The target is a YD repeat-containing protein from Pseudomonadota.

Target sequence: MAEEPSGTCRYFVTYSGVKLPLRLLNELDASQLENRNTYFRGYFDDQDHLVKLQKIVYSEIEMEHRYTYQSDGRLKHAEIIDAEGEVTAMAFD

Starting nanobody, numbered sequentially along its chain: QVQLVESGGGLVQAGASLRLSCAASGSISDDNIIFMGWYRQAPGKQRELVAAILTATDQKNYADSVKGRFTISRDRAKNMVYLQMNSLKPEDTAVYYCNFLWNDGENQKRSWGQGTQVTVSS

Folding the sequences together gives this model.
Amino acid sequence: MAEEPSGTCRYFVTYSGVKLPLRLLNELDASQLENRNTYFRGYFDDQDHLVKLQKIVYSEIEMEHRYTYQSDGRLKHAEIIDAEGEVTAMAFD
Amino acid sequence: QVQLVESGGGLVQAGASLRLSCAASGSISDDNIIFMGWYRQAPGKQRELVAAILTATDQKNYADSVKGRFTISRDRAKNMVYLQMNSLKPEDTAVYYCNFLWNDGENQKRSWGQGTQVTVSS
Repeated sequence: MAEEPSGTCRYFVTYSGVKLPLRLLNELDASQLENRNTYFRGYFDDQDHLVKLQKIVYSEIEMEHRYTYQSDGRLKHAEIIDAEGEVTAMAFD
Repeated sequence: QVQLVESGGGLVQAGASLRLSCAASGSISDDNIIFMGWYRQAPGKQRELVAAILTATDQKNYADSVKGRFTISRDRAKNMVYLQMNSLKPEDTAVYYCNFLWNDGENQKRSWGQGTQVTVSS
């Protein structure tokens, strides 16, 4: 029952790669979500940077990444919350 | 599918150095690992991230309490991750765990070693 974060919310089929921030792929519109049990939810700031992604499985958040950015667009902070609730928080210069 | 075994812990005096090793086996490649890292847990405390390497960029992150004293590194050919711990202090006493965050194709998974004890006496 977490509050939805502010910003633009978009939906996707999957992600690719291992580089942070993860790249979300195959965007879905609202009608395409109706019959899906598994999808990704991404929140984007005013500069179109991904600030939060969530894997949704049967209406539950299975994993979550949170990102912040330097003024030049480089990754500043990443927080990774896995399906078992373990948190990894990393800061970058 | 990713198995981790730590070694190199022990009992040392303050100011000493230790090098921890983590041997990784299984379905390992730079294409499926998001980060490699070391956590530690002292009795009665929460487990904390000590150091990490992001595999895609080789960027490294360290806890503030260990910056300048600890160095994380890896050997890709041997699937090894190391933590060089210099200028050890009694507050570094903990069980140290190797941890990988990785993809098995569809899901992110986290693998832990069983831990290696580091004890630093004053």

All structures and effects on binding described here are computed predictions, not laboratory measurements.

## Step 1: A56S

What does A56S, in the binder's CDR2, do to the starting design?

It ranks worse, so Ala56 stays. Alanine and serine both rest against target Lys19, and binder Leu54 gains a contact with target Leu20. Serine's hydroxyl finds no hydrogen-bond partner on the target, but the contacts do not clearly explain the drop.

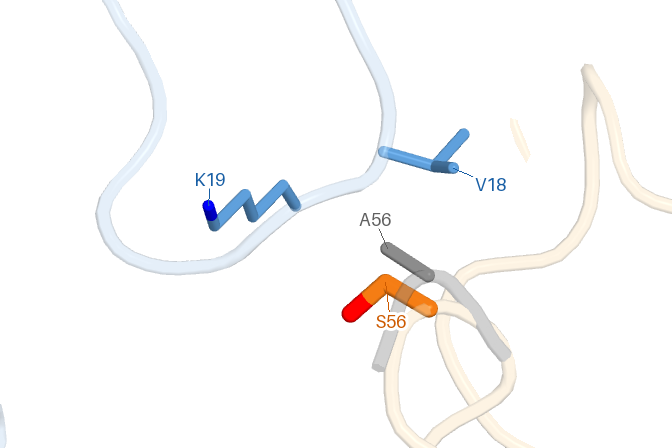
A56S beside target Val18 and Lys19, with the old side chain gray, the new one orange and target residues blue. Throughout, dashed lines are the polar contacts of just the one model drawn; some don't hold up in repeat predictions, and the text doesn't count them.

## Step 2: T55I

How does T55I, one position earlier in CDR2, fare?

The mutation is predicted to be neutral and is not kept. Binder Thr55 only grazes target Val18, and isoleucine makes no lasting contact, so the added hydrophobic surface probably has nothing to cover.

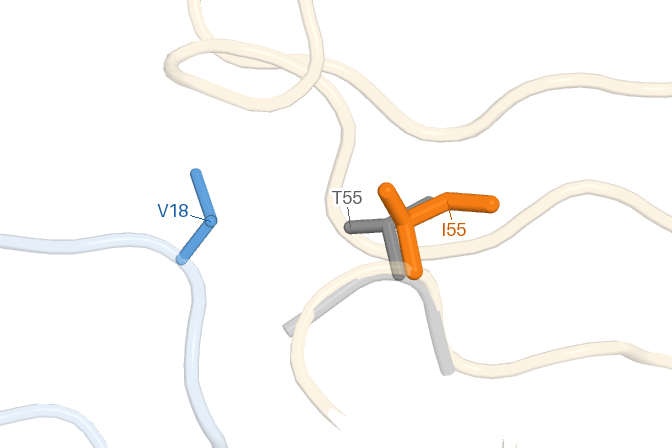
T55I near target Val18.

## Step 3: N32D

What happens when N32D puts a negative charge in CDR1?

The variant scores above the starting design and becomes the incumbent, the design on which further mutations are made. Asparagine and aspartate alike just brush target Val18, so direct contacts do not explain the gain. Longer-range attraction to target Lys19 is one possibility.

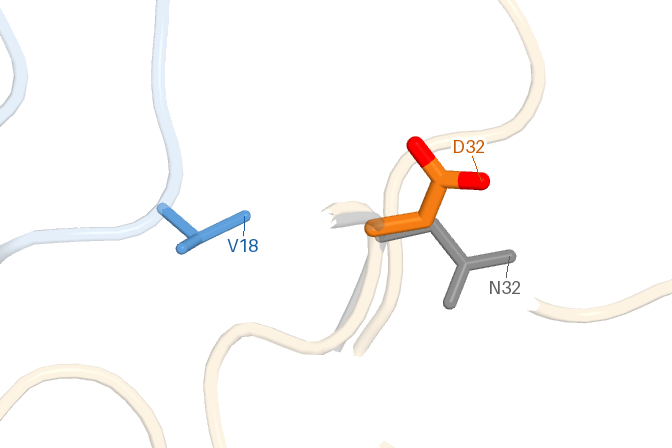
N32D near target Val18.

## Step 4: F35E, L54I and A56V

What comes of combining F35E in CDR1 with L54I and A56V in CDR2?

The combination ranks far worse than the incumbent. Beforehand, binder Phe35 lies against target Ile80, Thr88 and Met90, binder Leu54 against target Met90 and Phe92, and binder Ala56 against target Val18 and Lys19. The variant cannot be placed reliably on the target. A charged glutamate on this largely nonpolar surface is a plausible cause, though the three effects cannot be separated.

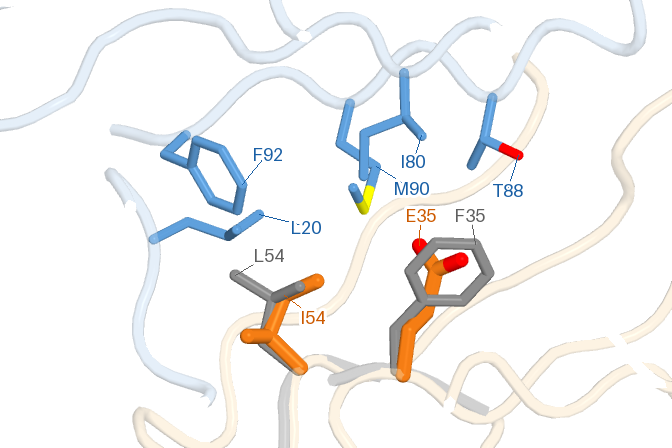
F35E and L54I, laid onto the earlier design's pose, with target Leu20, Ile80, Thr88, Met90 and Phe92.

## Step 5: T57N

Does T57N, an exchange of polar side chains in CDR2, matter?

It is predicted to weaken binding greatly and is dropped. Binder Thr57 has only a glancing contact with target Lys19, and asparagine has no stable contact at all. So small a change does not account for so large a loss.

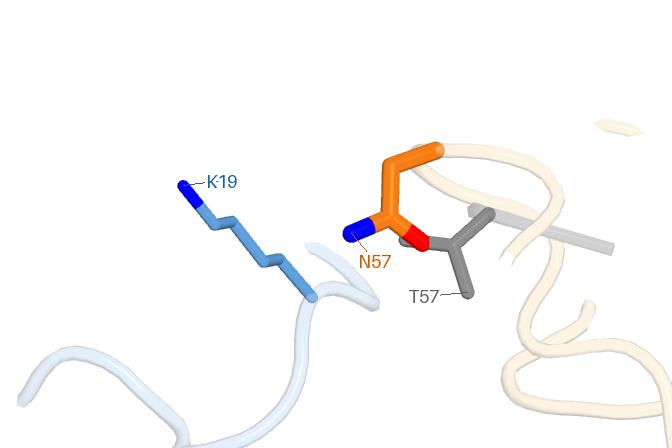
T57N near target Lys19.

## Step 6: A56G

What follows when A56G removes a methyl group from CDR2?

The design scores far below the incumbent. Binder Ala56 sits against target Val18 and Lys19, whereas glycine hardly reaches the lysine. Binder Thr57 now leans on that lysine, but in CDR3, Asn103 loses its hydrogen bond to the backbone of target Gly17. Lost packing and a more flexible loop may both contribute.

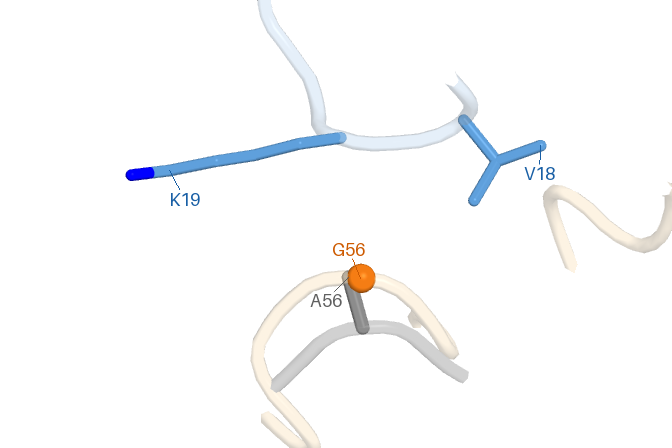
A56G with target Val18 and Lys19.

## Step 7: E106D

How does the design respond when E106D shortens an acidic side chain in CDR3?

It ranks better, and E106D joins N32D in the incumbent. Binder Glu106 only skims target Thr14, Tyr15 and Lys55. Aspartate nestles against target Thr14, Tyr15 and Phe40 and hydrogen-bonds to the threonine. It also forms a salt bridge with target Lys55, plus a hydrogen bond through its own backbone. The shorter side chain apparently holds the same charge where these partners can reach it.

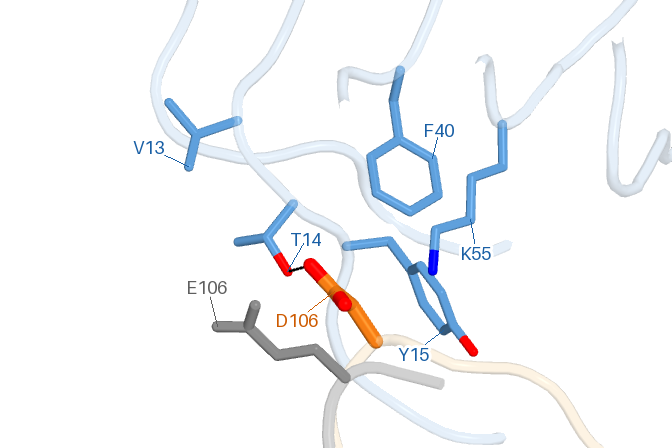
E106D with target Val13, Thr14, Tyr15, Phe40 and Lys55.

## Step 8: Q108P

What is the effect of Q108P, further along CDR3?

The mutation is predicted to be strongly deleterious. Binder Gln108 lies against target Met63 and hydrogen-bonds to target His65; with proline, no dependable arrangement of the complex emerges. Proline lacks the side-chain amide and restricts the backbone, either of which could unseat the loop.

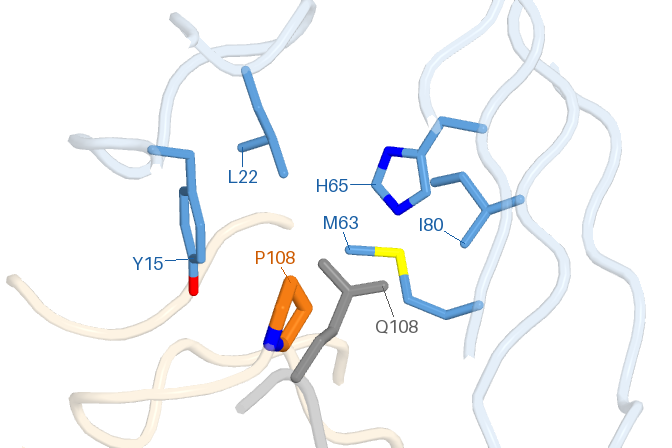
Q108P with target Tyr15, Leu22, Met63, His65 and Ile80.

## Step 9: T57N

How does T57N in CDR2 fare now that the binder carries Asp106?

It ranks about level with the incumbent and is not kept. As in step 5, a faint contact with target Lys19 disappears and nothing replaces it. The contacts do not show why the outcomes differ; the changed background or variability in the prediction could be responsible.

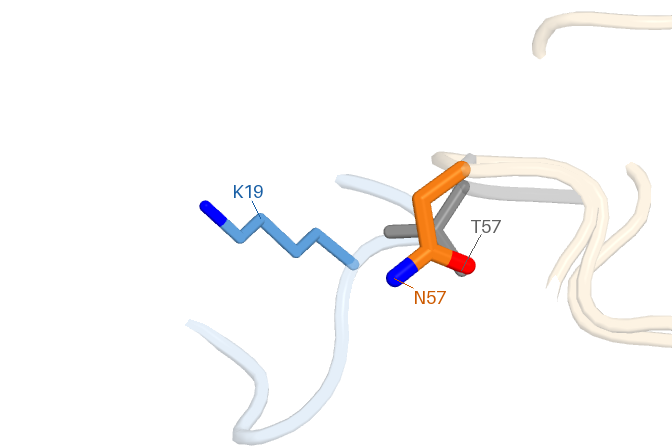
T57N beside target Lys19.

## Step 10: F35Y, T57N and N103H

What do F35Y, T57N and N103H, one in each CDR, do together?

They score far below the incumbent. Binder Tyr35 keeps the ring's contacts with target Thr88 and Met90, adds target Ile80 and hydrogen-bonds to the threonine. Binder Asn57 has no settled partner. Binder His103 still touches target Tyr15 but lacks asparagine's hydrogen bonds to that residue and to the backbone of target Gly17. Binder Asp106 also loses hold of target Thr14 and Tyr15. The disrupted CDR3 network is the likeliest cause, although N103H is not tested alone.

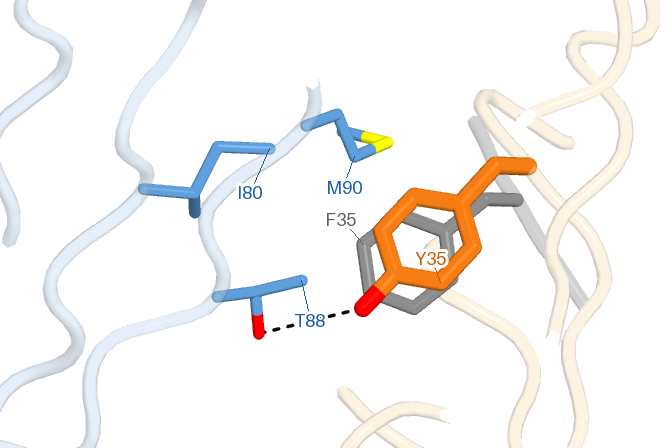
F35Y with target Ile80, Thr88 and Met90.

## Step 11: F35W, A56D and N103F

Where does a design with F35W, A56D and N103F, again spanning the three CDRs, rank?

It ranks far worse than the incumbent. Binder Trp35 still covers target Thr88 and Met90, and binder Asp56 forms a salt bridge with target Lys19 while leaving target Val18. Binder Phe103 meets target Tyr15, Val18 and Leu22 but cannot make asparagine's hydrogen bonds. Elsewhere, binder Tyr39 loses its hydrogen bond to target Thr88, binder Arg47 its salt bridge with target Glu86, and binder Asn61 its packing against target Met90. The bulkier rings may shift the whole interface, but no single mutation can be blamed.

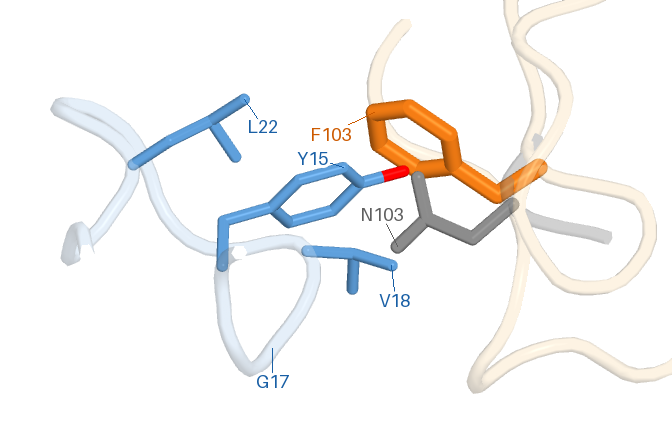
N103F with target Tyr15, Gly17, Val18 and Leu22.

## Step 12: A56G

What does A56G in CDR2 do on the Asp106 background?

This time it is predicted to be neutral, and Ala56 stays. Glycine only brushes target Val18 and Lys19, where alanine packs, while binder Thr57 settles against the lysine. That might compensate, but it also happens in step 6, so the contrast remains partly unexplained.

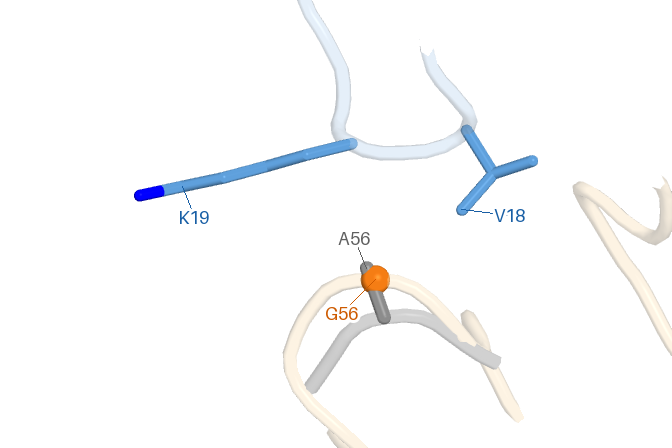
A56G beside target Val18 and Lys19.

## Step 13: I34G

What happens when I34G removes a branched side chain from CDR1?

Predicted binding weakens sharply. Binder Ile34 fits against target Val18 and Leu20, while glycine scarcely reaches the valine. Binder Asp30 and Ile33 gain polar contacts with target Lys19, but binder Ala56 and Leu101 lose packing against target Val18 and Ile80, respectively, and binder Asn103 loses its hydrogen bond to target Tyr15. The isoleucine seems to be a hydrophobic anchor that also helps position the other loops.

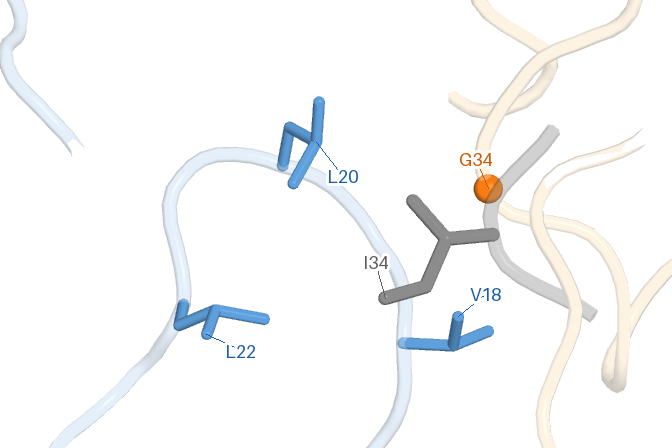
I34G with target Val18, Leu20 and Leu22.

## Step 14: D31Q

Does removing a CDR1 charge with D31Q change the ranking?

The variant scores about the same as the incumbent, which stays. Either side chain makes only marginal contact with target Val18, consistent with a tolerant position at the rim of the interface.

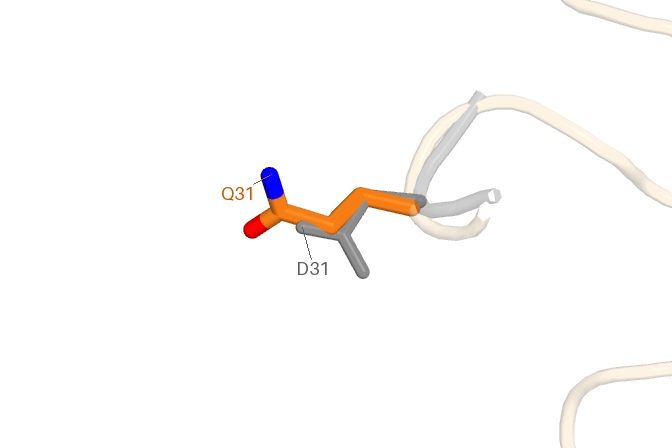
D31Q, with no target residue close enough to be drawn.

## Step 15: F35Q, N103W and R110H

What results from F35Q in CDR1 together with N103W and R110H in CDR3?

The set is predicted to be highly deleterious. It replaces the binder's ring on target Thr88 and Met90, its asparagine bonded to target Tyr15 and Gly17, and its arginine, which pairs with target Asp82, lies along target Glu86 and hydrogen-bonds to the same Thr88. The variant's placement is too uncertain to show new contacts, and any of these losses could contribute.

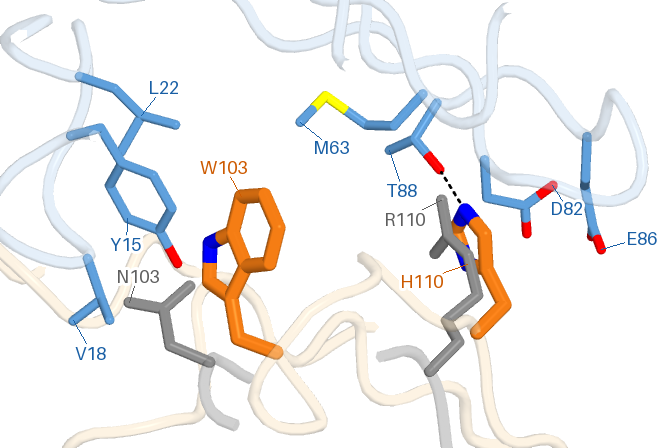
R110H and N103W with target residues including Tyr15, Val18, Asp82, Glu86 and Thr88.

## Step 16: I34F

How does an aromatic ring, introduced by I34F, suit CDR1?

It scores below the incumbent. Binder Phe34 keeps the contact with target Val18 but gives up target Leu20. Taken with step 13, this suggests that the site needs a particular shape as well as hydrophobicity, and that branched isoleucine supplies both.

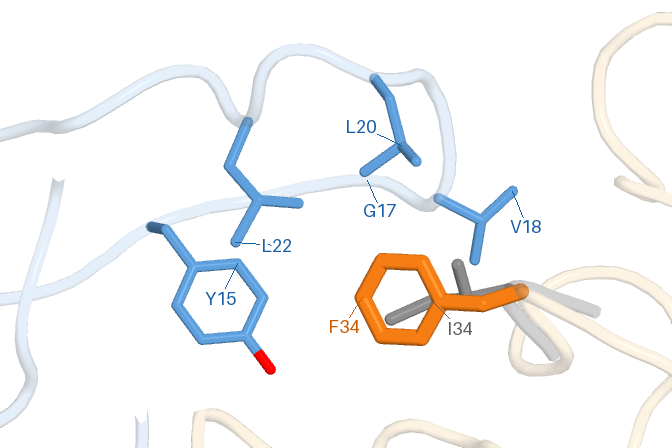
I34F with target Tyr15, Gly17, Val18, Leu20 and Leu22.

## Step 17: L54A, A56G and T57N

What happens when L54A, A56G and T57N alter CDR2 at once?

The combination is predicted to be beneficial, and all three mutations enter the incumbent. Binder Ala54 retains target Phe92 but loses target Met90, and binder Gly56 only grazes target Val18 and Lys19. Binder Asn57, however, now tucks against target Lys19, Leu20 and Phe92 and hydrogen-bonds to the leucine's backbone. Binder Ala52 picks up target Met90, while binder Gln59 meets target Ala91 and bonds to the backbone of target Asp93.

Neither A56G nor T57N helps alone, and L54A is not tested alone. Smaller neighbours may let the loop settle so that asparagine reaches the target, but the credit belongs to the set.

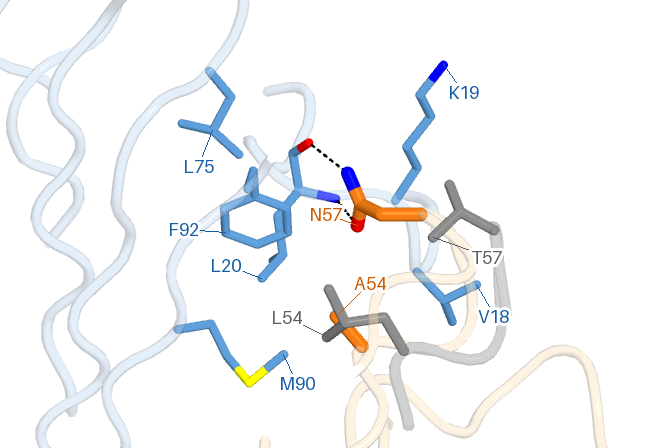
T57N and L54A with target Val18, Lys19, Leu20, Leu75, Met90 and Phe92.

## Step 18: F35G

How does the new incumbent respond to F35G in CDR1?

The variant ranks far worse. Binder Phe35 covers target Thr88 and Met90, whereas glycine makes no sustained contact. Binder Ala52 also parts from target Met90, and binder Asp106 from target Tyr15 and Phe40. The ring therefore appears to support packing beyond its own site.

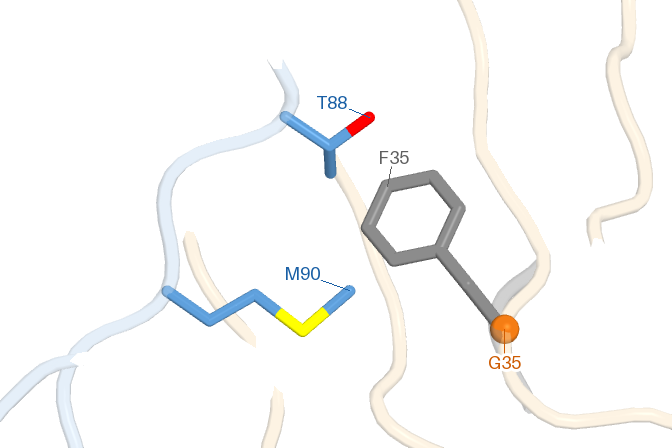
F35G with target Thr88 and Met90.

## Step 19: F35Y

What does F35Y do by itself at the same position?

It is predicted to strengthen binding and is kept. Tyrosine covers target Thr88 and Met90 as phenylalanine does, with no hydrogen bond seen from its hydroxyl to the target. Binder Ala54 takes over from Ala52 against target Met90, binder Leu101 reaches target Thr88, and binder Arg110 bonds to the backbone of target Glu86. These adjustments may explain the gain. The result also points away from F35Y as the cause of the loss in step 10, although the backgrounds differ.

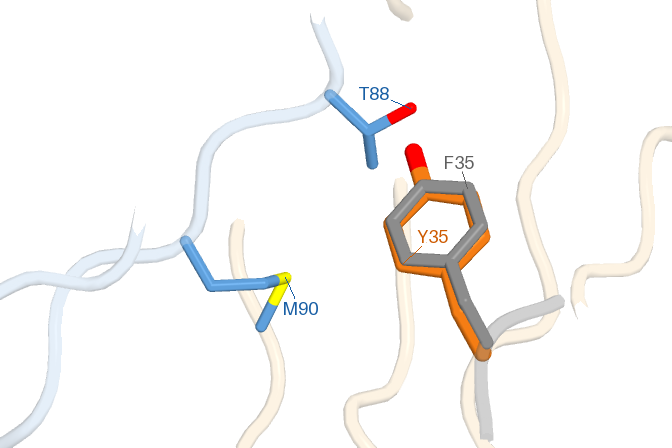
F35Y with target Thr88 and Met90.

## What this target wants from a binder

The best design overall carries N32D, F35Y, L54A, A56G, T57N and E106D. It ranks far better than the start, and its interface is predicted with confidence.

Final sequence: QVQLVESGGGLVQAGASLRLSCAASGSISDDDIIYMGWYRQAPGKQRELVAAIATGNDQKNYADSVKGRFTISRDRAKNMVYLQMNSLKPEDTAVYYCNFLWNDGDNQKRSWGQGTQVTVSS

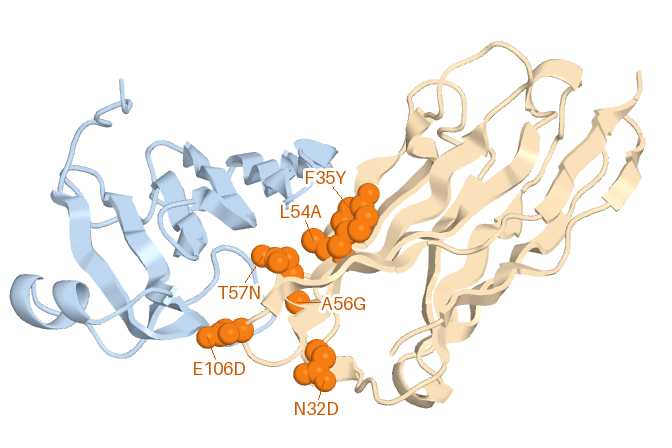
The whole final complex, with the target pale blue, the binder pale orange and side chains that differ from the start as orange spheres.

In CDR1, the predictions favor two packing anchors: a branched isoleucine at 34 against target Val18 and Leu20, and an aromatic ring at 35, preferably tyrosine, over target Thr88 and Met90. Aspartate is favored at 32, without a clear structural reason.

In CDR2, they favor small residues at 54 and 56 together with asparagine at 57. Binder Asn57, Gln59 and Asn61 then hydrogen-bond to the target backbone at Leu20, Asp93 and Ala91, respectively.

In CDR3, the favored pattern is mostly polar: binder Asn103 for target Tyr15 and Gly17, a short acid at 106 for target Thr14 and Lys55, and binder Gln108 for target Met63 and His65. Binder Arg110 and framework Arg47 pair with target Asp82 and Glu86, respectively, though neither arginine is tested alone.

The predictions disfavor glycine at binder position 34 or 35, phenylalanine at 34, serine at 56 and proline at 108. Every combination that replaces binder Asn103, or puts a nonaromatic polar residue at 35, also ranks far worse. The single mutations at binder positions 31 and 55 bring no predicted gain, and A56G and T57N are favored only as a set with L54A.